# Tuning an antibody Fv against a HicB family antitoxin

The target is a bacterial HicB family antitoxin from a type II toxin-antitoxin system.

Target sequence: MHQTIKAFIHRENGHYIAECHEIAVVTQGKTIDEVVSNLQEAVALHLEGENLAEFNLAPHPTLLVTIELEPIPHAA

Starting Fv, with VH and VL each numbered sequentially: VH: QVQLVQSGAEVKKPGSSVKVSCKASGYTFTKYLMHWVRQAPGQGLEWIGVIDPKNGETAYNQKFKGRATITADKSTSTAYMELSSLRSEDTAVYYCARDVGRKPNIFSPLRVWGQGTLVTVSS VL: QIQLTQSPSSLSASVGDRVTITCSASSSILFVYWYQQKPGKAPKAWIYKDNPLQSGVPSRFSGSGSGTDYTLTISSLQPEDFATYYCQQQDDYPLTFGGGTKVEIK

The predicted pose of the binder on its target:
Amino acid sequence: MHQTIKAFIHRENGHYIAECHEIAVVTQGKTIDEVVSNLQEAVALHLEGENLAEFNLAPHPTLLVTIELEPIPHAA
Amino acid sequence: QVQLVQSGAEVKKPGSSVKVSCKASGYTFTKYLMHWVRQAPGQGLEWIGVIDPKNGETAYNQKFKGRATITADKSTSTAYMELSSLRSEDTAVYYCARDVGRKPNIFSPLRVWGQGTLVTVSS
Amino acid sequence: QIQLTQSPSSLSASVGDRVTITCSASSSILFVYWYQQKPGKAPKAWIYKDNPLQSGVPSRFSGSGSGTDYTLTISSLQPEDFATYYCQQQDDYPLTFGGGTKVEIK
């Protein structure tokens, strides 16, 4: 069973997009803080009342976030 | 057990109104959005609108604006969808469905559905 | 509003066949959710990419695509896969579904 829920954050069309691997939660935000805040809220709500074992998740999984950043930002 | 239980089938005449209920149980009613989706016989799915039960805020598909009213009663954990000025093309199964997307930029599939309420509009 | 066009509207295939369903959006979107619906029942959230949206979704289902073009693939069709499949977008209100693809056994 997975002890963590993995999320990947990448930039697309001027926004950050967060996608979970173990559950089908997707969030968007203009800043990293915003997209992570949306992700944490959505994951918590998604798991409420679920049988976590059916998703191969341990009780009380942690959230591991990987962020893809460009070293040289694109001009707008 | 998370459940959405809808009111029973209805037969209505053109020009009348129908109000479908959706009682939620097994979760905190005010933490999740409630959507309404309909399906005419042999047809696809059509989104009617959504309510945030915490504050009563709604959004509607423009096609139904002025005819659809979505409400929620926190004390009974029940959402309602009322459709007025009924026509024969409003004959459909009406579903309530729960969503975790409480604000813009949170996307989540509709995973919890009511059993559906058949509304038949005939003269 | 964002229109989703599914193709084909129906198909017949044999058990074991590979089935591909397409969903085209009228403008670029971030992703689609796929739903399965059997006759007389509510739709079930089914798959997002390779991620099952609820328990019991077989691994033979996968989704792919980006921008305006999305696909659902069933790698080896089984008798229980008889259903109508819908794509859905959530980029903008109104939420919209594709017109559906009915999968039947030959």

All structures and outcomes here come from computational prediction, and none has been measured at the bench.

## 1. VH F107S + R111T

Both swaps are in CDR-H3. VH Phe107 pairs its backbone with target Val26 and rests against Val26 and Gln28, while VH Arg111 hydrogen-bonds to target His46, leans on it and forms a salt bridge with Glu50. Predicted affinity decreases, so the starting Fv remains the working design. The mutant cannot be placed reliably on the target. The small hydroxyl side chains probably give up too much contact, though either could be responsible.

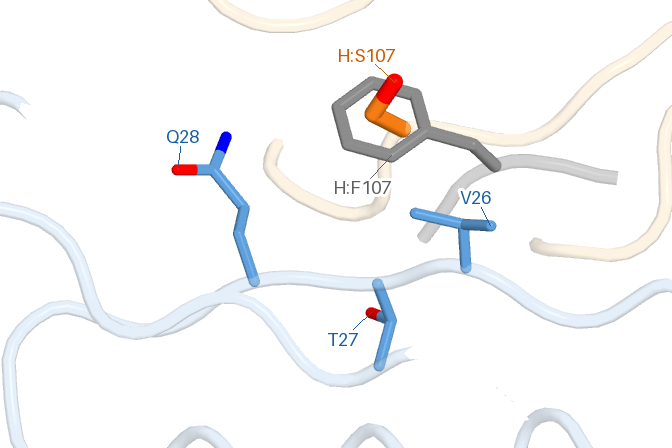
VH F107S near target Val26, Thr27 and Gln28, with the old side chain gray, the new one orange and the target residues blue. Here and below, any dashes link polar atoms that lie close in one sampled model; only those that persist from model to model count as bonds in the text.

## 2. VH I106V + R111S

VH Ile106 sits between a strand and a helix of the target, touching Thr27, Asn38 and Ala42, and VH Arg111 holds target His46 and Glu50. Shortening both decreases predicted affinity. No trustworthy complex emerges. Valine may underfill the space, but the loss of the arginine could explain the result by itself.

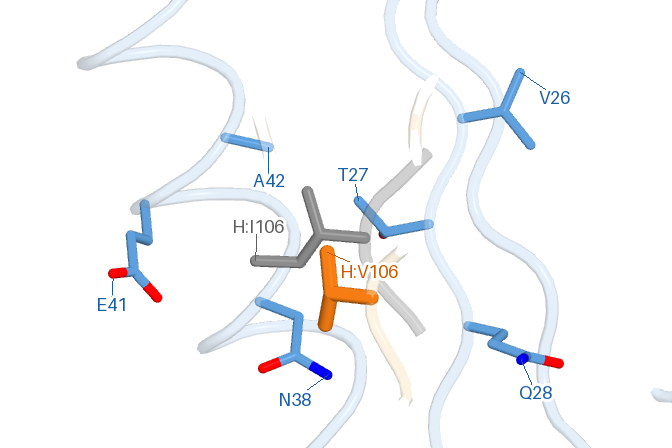
VH I106V among target Thr27, Asn38, Glu41 and Ala42.

## 3. VH T28H + VL Y33D

VH Thr28 in CDR-H1 only grazes target Glu48, while VL Tyr33 in CDR-L1 hydrogen-bonds to the backbone of target Ala24. The pair brings a decrease in predicted affinity, and the binding mode becomes uncertain. Aspartate is probably too short to reproduce the tyrosine's bond, although the histidine may also contribute.

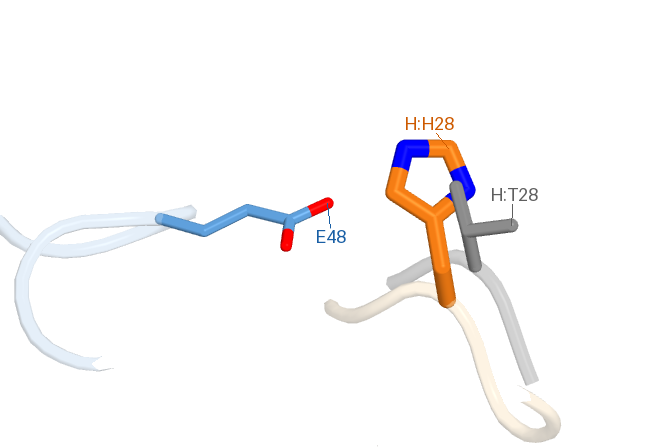
VH T28H beside target Glu48.

## 4. VL N51S

In CDR-L2, VL Asn51 hydrogen-bonds to the main chain of target Cys20 and His21. Predicted affinity is essentially unchanged, and the swap is not kept. Serine loses those bonds and just brushes His21, which suggests that they add little net benefit, perhaps because water can replace them.

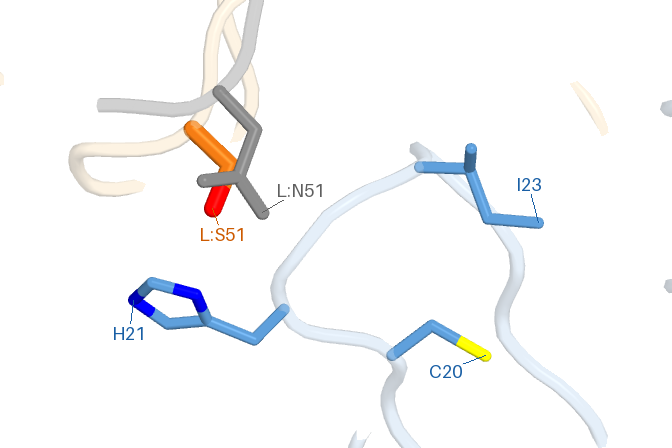
VL N51S with target Cys20, His21 and Ile23.

## 5. VL L30I

VL Leu30 in CDR-L1 makes only glancing contact with target Glu12, Ile17 and Gln28. With isoleucine here, predicted affinity decreases and the Fv has no well-defined placement. Such light contacts do not explain the loss. Branching closer to the backbone might disturb the loop, but that is a guess.

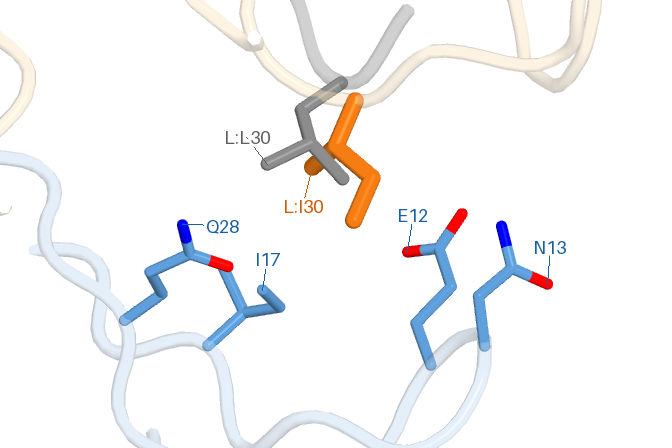
VL L30I near target Glu12, Asn13, Ile17 and Gln28.

## 6. VH K103D + N105F

In CDR-H3, VH Lys103 forms a salt bridge with target Glu41. VH Asn105 lies against target Gln28 and hydrogen-bonds to it through both backbone and side chain. This mutant's predicted affinity decreases, and its model is too uncertain to read contacts from. Aspartate would plausibly repel Glu41, while the phenylalanine's share cannot be separated out.

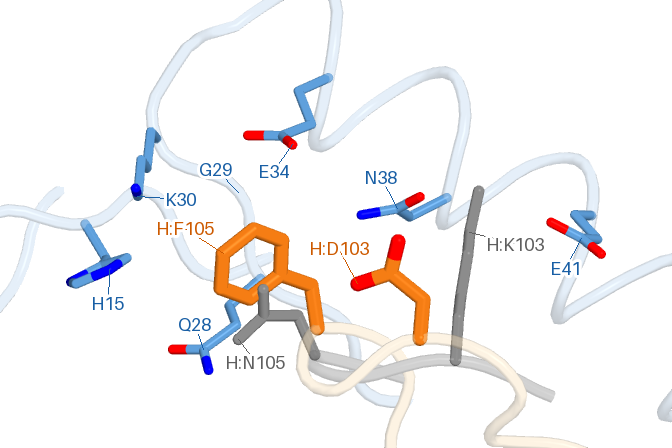
VH K103D + N105F near target Gln28, Glu34, Asn38 and Glu41.

## 7. VH F107W + R111A

VH Phe107 covers target Val26 and Gln28, and VH Arg111 engages target His46 and Glu50. Enlarging the ring while trimming the arginine decreases predicted affinity, leaving no dependable docking geometry. Every mutant lacking Arg111 so far has lost ground, which casts suspicion on that swap without isolating it.

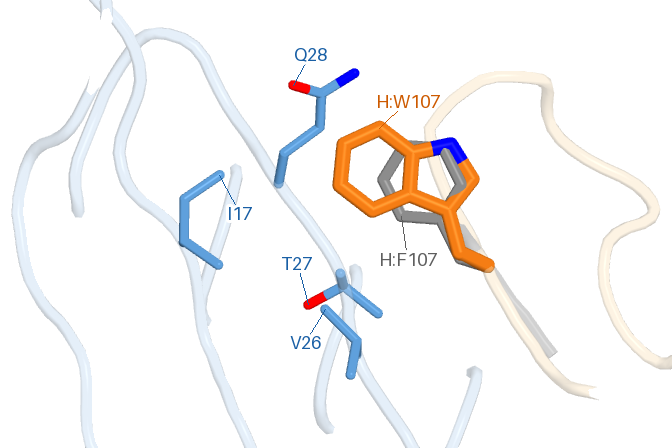
VH F107W with target Ile17, Val26, Thr27 and Gln28.

## 8. VH K103R + N105D

These swaps keep the positive charge of VH Lys103, the partner of target Glu41, and the shape of VH Asn105, the partner of target Gln28. Predicted affinity decreases, and the complex is poorly determined. The new negative charge may sit badly near target Glu34, or arginine may not suit the geometry of the salt bridge.

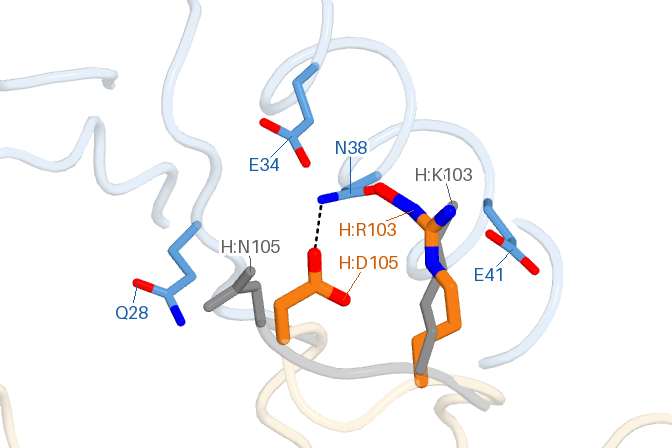
VH K103R + N105D beside target Gln28, Glu34, Asn38 and Glu41.

## 9. VH N105G + VL N51Y

Two asparagines are replaced: VH Asn105, which contacts target Gln28, and VL Asn51, which bonds to the backbone of target Cys20 and His21. Predicted affinity increases, and this mutant becomes the working design.

VH Gly105 keeps the backbone bond to target Gln28, so that bond needs no side chain. VL Tyr51 trades the old hydrogen bonds for packing against target Glu19, and VH Ile106 gains contact with target Glu41. Glycine may let CDR-H3 settle closer while tyrosine covers more surface, but neither can be credited alone.

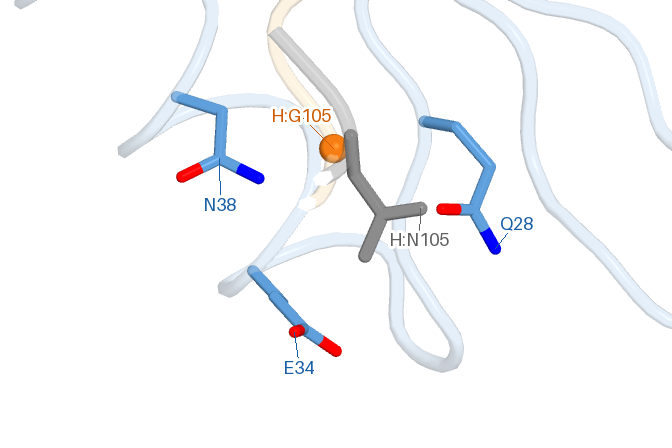
VH N105G near target Gln28, Glu34 and Asn38.

## 10. VH Y32R

VH Tyr32 in CDR-H1 lies against target Leu45 and Glu48, hydrogen-bonding to the backbone of the first and the side chain of the second. The swap decreases predicted affinity. Arginine still touches Leu45 and bonds to the backbone of both residues, but it loses the packing and side-chain bond with Glu48. The flat phenol ring seems to fit this helix end better than a flexible cation does.

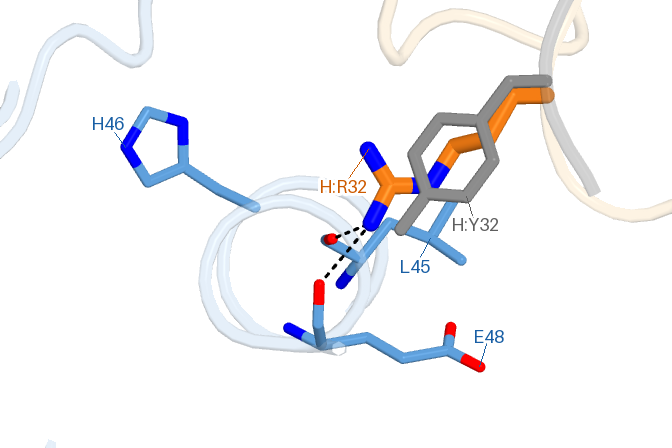
VH Y32R with target Leu45, His46 and Glu48.

## 11. VH K103R + R111D

In the working design, VH Lys103 hydrogen-bonds to target Asn38 and pairs with Glu41, while VH Arg111 rests on and bonds to target His46. Here predicted affinity decreases sharply, with no credible bound arrangement. A likely cause is the charge reversal at VH 111, which removes the long side chain and puts an acid near target Glu50. The swap at VH 103 may add to the cost.

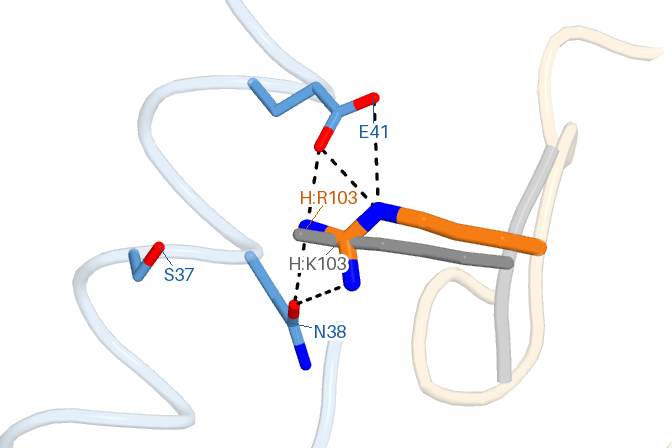
VH K103R near target Ser37, Asn38 and Glu41.

## 12. VH G105Y + F107W

VH Gly105 and Phe107 pair their backbones with the target strand at Gln28 and Val26 respectively, and the phenyl ring covers both residues. The result is a decrease in predicted affinity.

Both backbone bonds survive. VH Tyr105 adds packing against target Gln28, VH Trp107 reaches target Ile17, and VL Leu30 meets target Glu12, but VH Lys103 loses its bond to target Asn38. The extra bulk may shift the loop enough to outweigh the added contact.

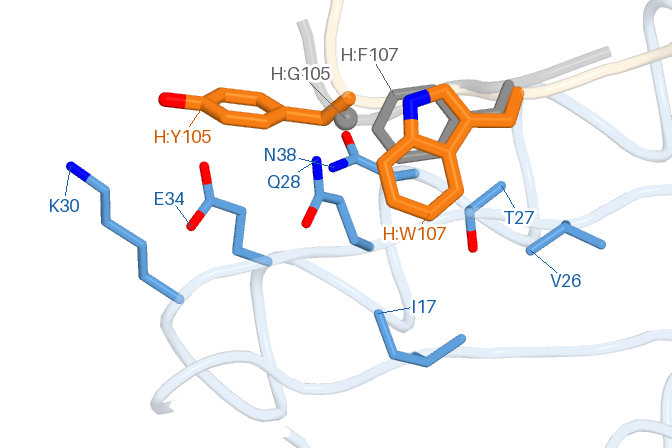
VH G105Y + F107W with target Ile17, Val26, Gln28 and Asn38.

## 13. VH K31N + Y32R

VH Lys31 and Tyr32 both touch target Leu45 and engage Glu48, the lysine through a salt bridge and the tyrosine through packing and a hydrogen bond. Replacing them decreases predicted affinity. Both new residues still contact Leu45, and VH Arg32 takes over the salt bridge. Moving that charge pair apparently fails to make up for the missing ring.

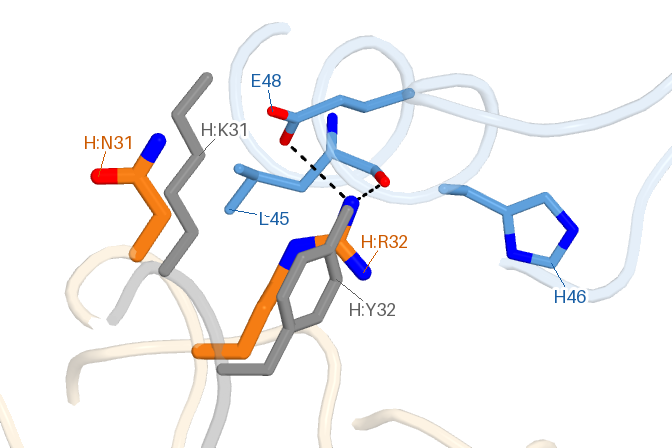
VH K31N + Y32R beside target Leu45, His46 and Glu48.

## 14. VH G26N

VH Gly26 in CDR-H1 is at the rim of the interface, just within reach of target Gly49. Predicted affinity stays about level, and the working design keeps its glycine. Asparagine finds no consistent partner on the target and presumably faces solvent.

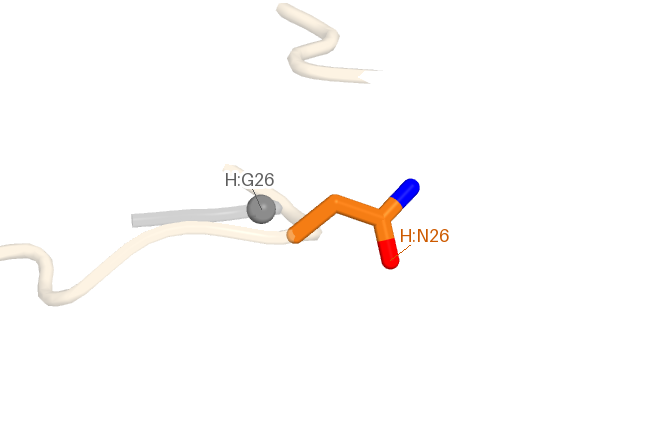
VH G26N, with no target residue close enough to be drawn.

## 15. VH V100I + VL L30Q

VH Val100 in CDR-H3 touches target Leu45, and VL Leu30 now rests against target Ile17 and Gln28. Together the swaps increase predicted affinity, and both enter the working design.

VH Ile100 spans Ala42, Leu45 and His46 on the target helix, whereas VL Gln30 only skims target Asn13, His15 and Gln28. Elsewhere, VH Ser108 gains a bond to the backbone of target Ala24, and VL Tyr51 reaches target Cys20. Better filling of the helix face by the extra methyl group is the likeliest explanation, although neither swap is tested alone.

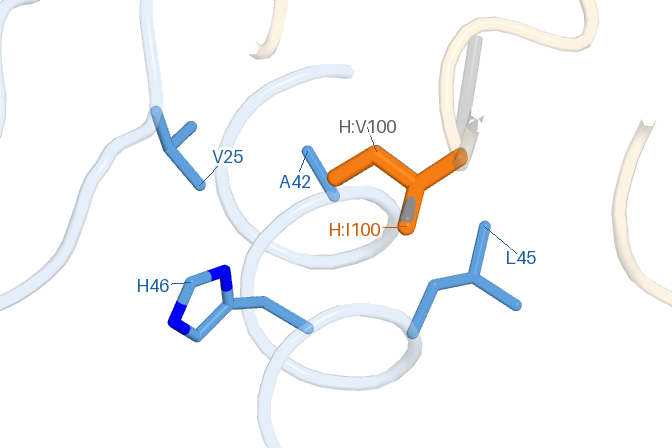
VH V100I among target Val25, Ala42, Leu45 and His46.

## 16. VH Y32H

VH Tyr32 still covers target Leu45 and Glu48 and bonds to the Leu45 backbone. With histidine in its place, predicted affinity decreases. Only the Leu45 packing remains, and VH Arg111 also loses its hydrogen bond to target His46. Taken with the arginine swap, this suggests that the site favors tyrosine's combination of ring and reach.

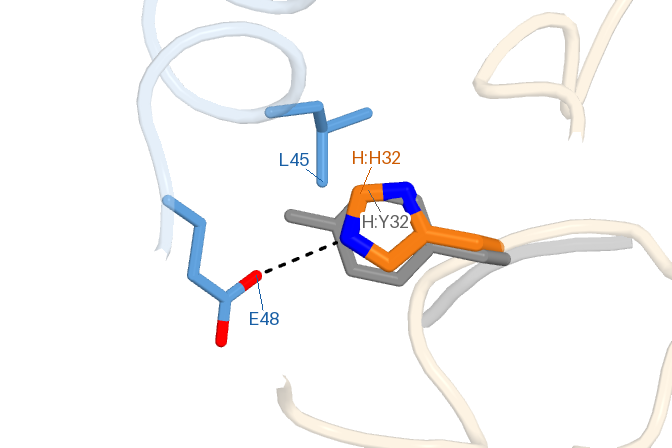
VH Y32H next to target Leu45 and Glu48.

## 17. VH I100K + VL Q30F

VH Ile100 sits against target Ala42, Leu45 and His46, while VL Gln30 lightly touches target Asn13, His15 and Gln28. A large decrease in predicted affinity follows.

VH Lys100 keeps target Leu45, bonds to the backbone of Leu45 and Glu48 and forms a salt bridge with Glu50, but it gives up Ala42 and His46. Nearby, VH Thr28 loses its bonds to target Glu48, and VH Lys31 comes off target Leu45. VL Phe30 packs against target Glu12 and Ile17, and VH Phe107, VL Tyr48 and VL Tyr51 also gain contacts. Putting a charge in a nonpolar spot and unsettling CDR-H1 probably outweigh these gains, though the phenylalanine may share the blame.

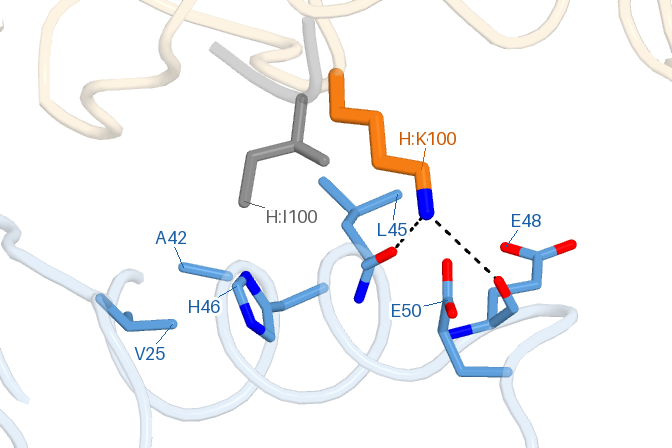
VH I100K with target Ala42, Leu45, His46, Glu48 and Glu50.

## 18. VL L95W

VL Leu95 in CDR-L3 has no persistent contact with the target. Predicted affinity increases, and the working design takes the swap. Tryptophan makes no stable contact either, and the only addition is that VL Lys49 now packs against target Glu19. The contacts do not really explain the gain, though the larger ring may brace neighboring loops.

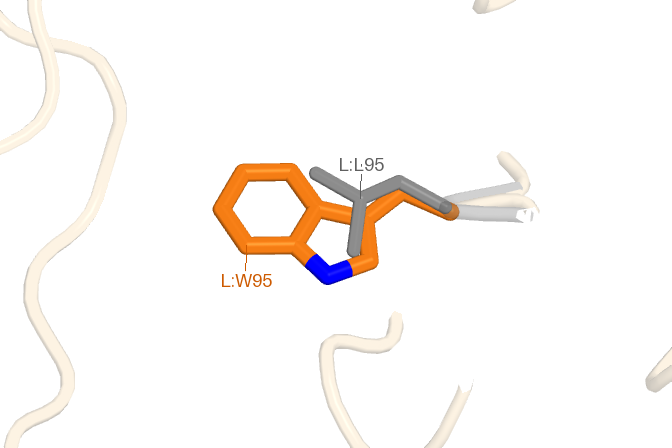
VL L95W, with no target residue near enough to show.

## The final design and what the target wants

The best design carries VH V100I + N105G and VL L30Q + N51Y + L95W. Its predicted affinity is far higher than that of the starting Fv, and its interface is modelled with moderate confidence.

Final sequence: VH: QVQLVQSGAEVKKPGSSVKVSCKASGYTFTKYLMHWVRQAPGQGLEWIGVIDPKNGETAYNQKFKGRATITADKSTSTAYMELSSLRSEDTAVYYCARDIGRKPGIFSPLRVWGQGTLVTVSS VL: QIQLTQSPSSLSASVGDRVTITCSASSSIQFVYWYQQKPGKAPKAWIYKDYPLQSGVPSRFSGSGSGTDYTLTISSLQPEDFATYYCQQQDDYPWTFGGGTKVEIK

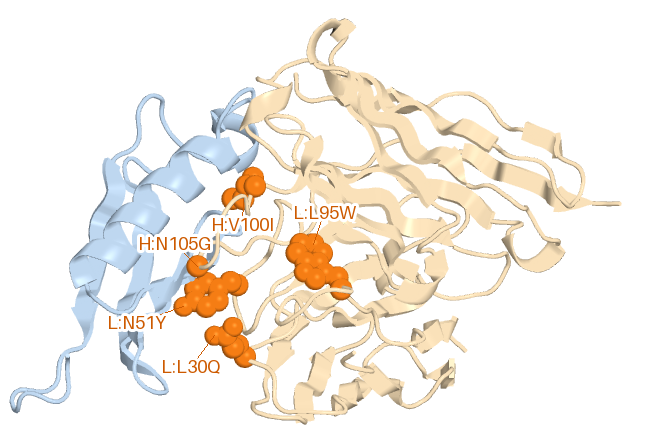
The whole final complex, with the target pale blue, the Fv pale orange and the side chains that differ from the start as orange spheres.

The predictions favor a CDR-H3 that engages both the target's strand and its helix. VH Gly105 and Phe107 make backbone bonds to target Gln28 and Val26, while isoleucines at VH 100 and 106 cover the helix from target Asn38 to His46. Around this core, positive side chains meet the target's glutamates: VH Lys31 pairs with Glu48, VH Arg98 with Glu50, VH Lys103 with Glu41 and VL Lys49 with Glu19. VH Arg111 lies against target His46 and Phe55. Tyrosines suit the flanks, with VH Tyr32 over target Leu45 and Glu48, and VL Tyr48 and Tyr51 against target Glu19.

The predictions argue most directly against arginine or histidine at VH 32 and isoleucine at VL 30. On the weaker evidence of paired swaps, they also disfavor lysine at VH 100, larger rings at VH 105 and 107 together, and replacing VH Lys103 or Arg111, particularly with an acid at 111. Overall, they favor a snug nonpolar fit on the helix, with positive charges kept around its edge.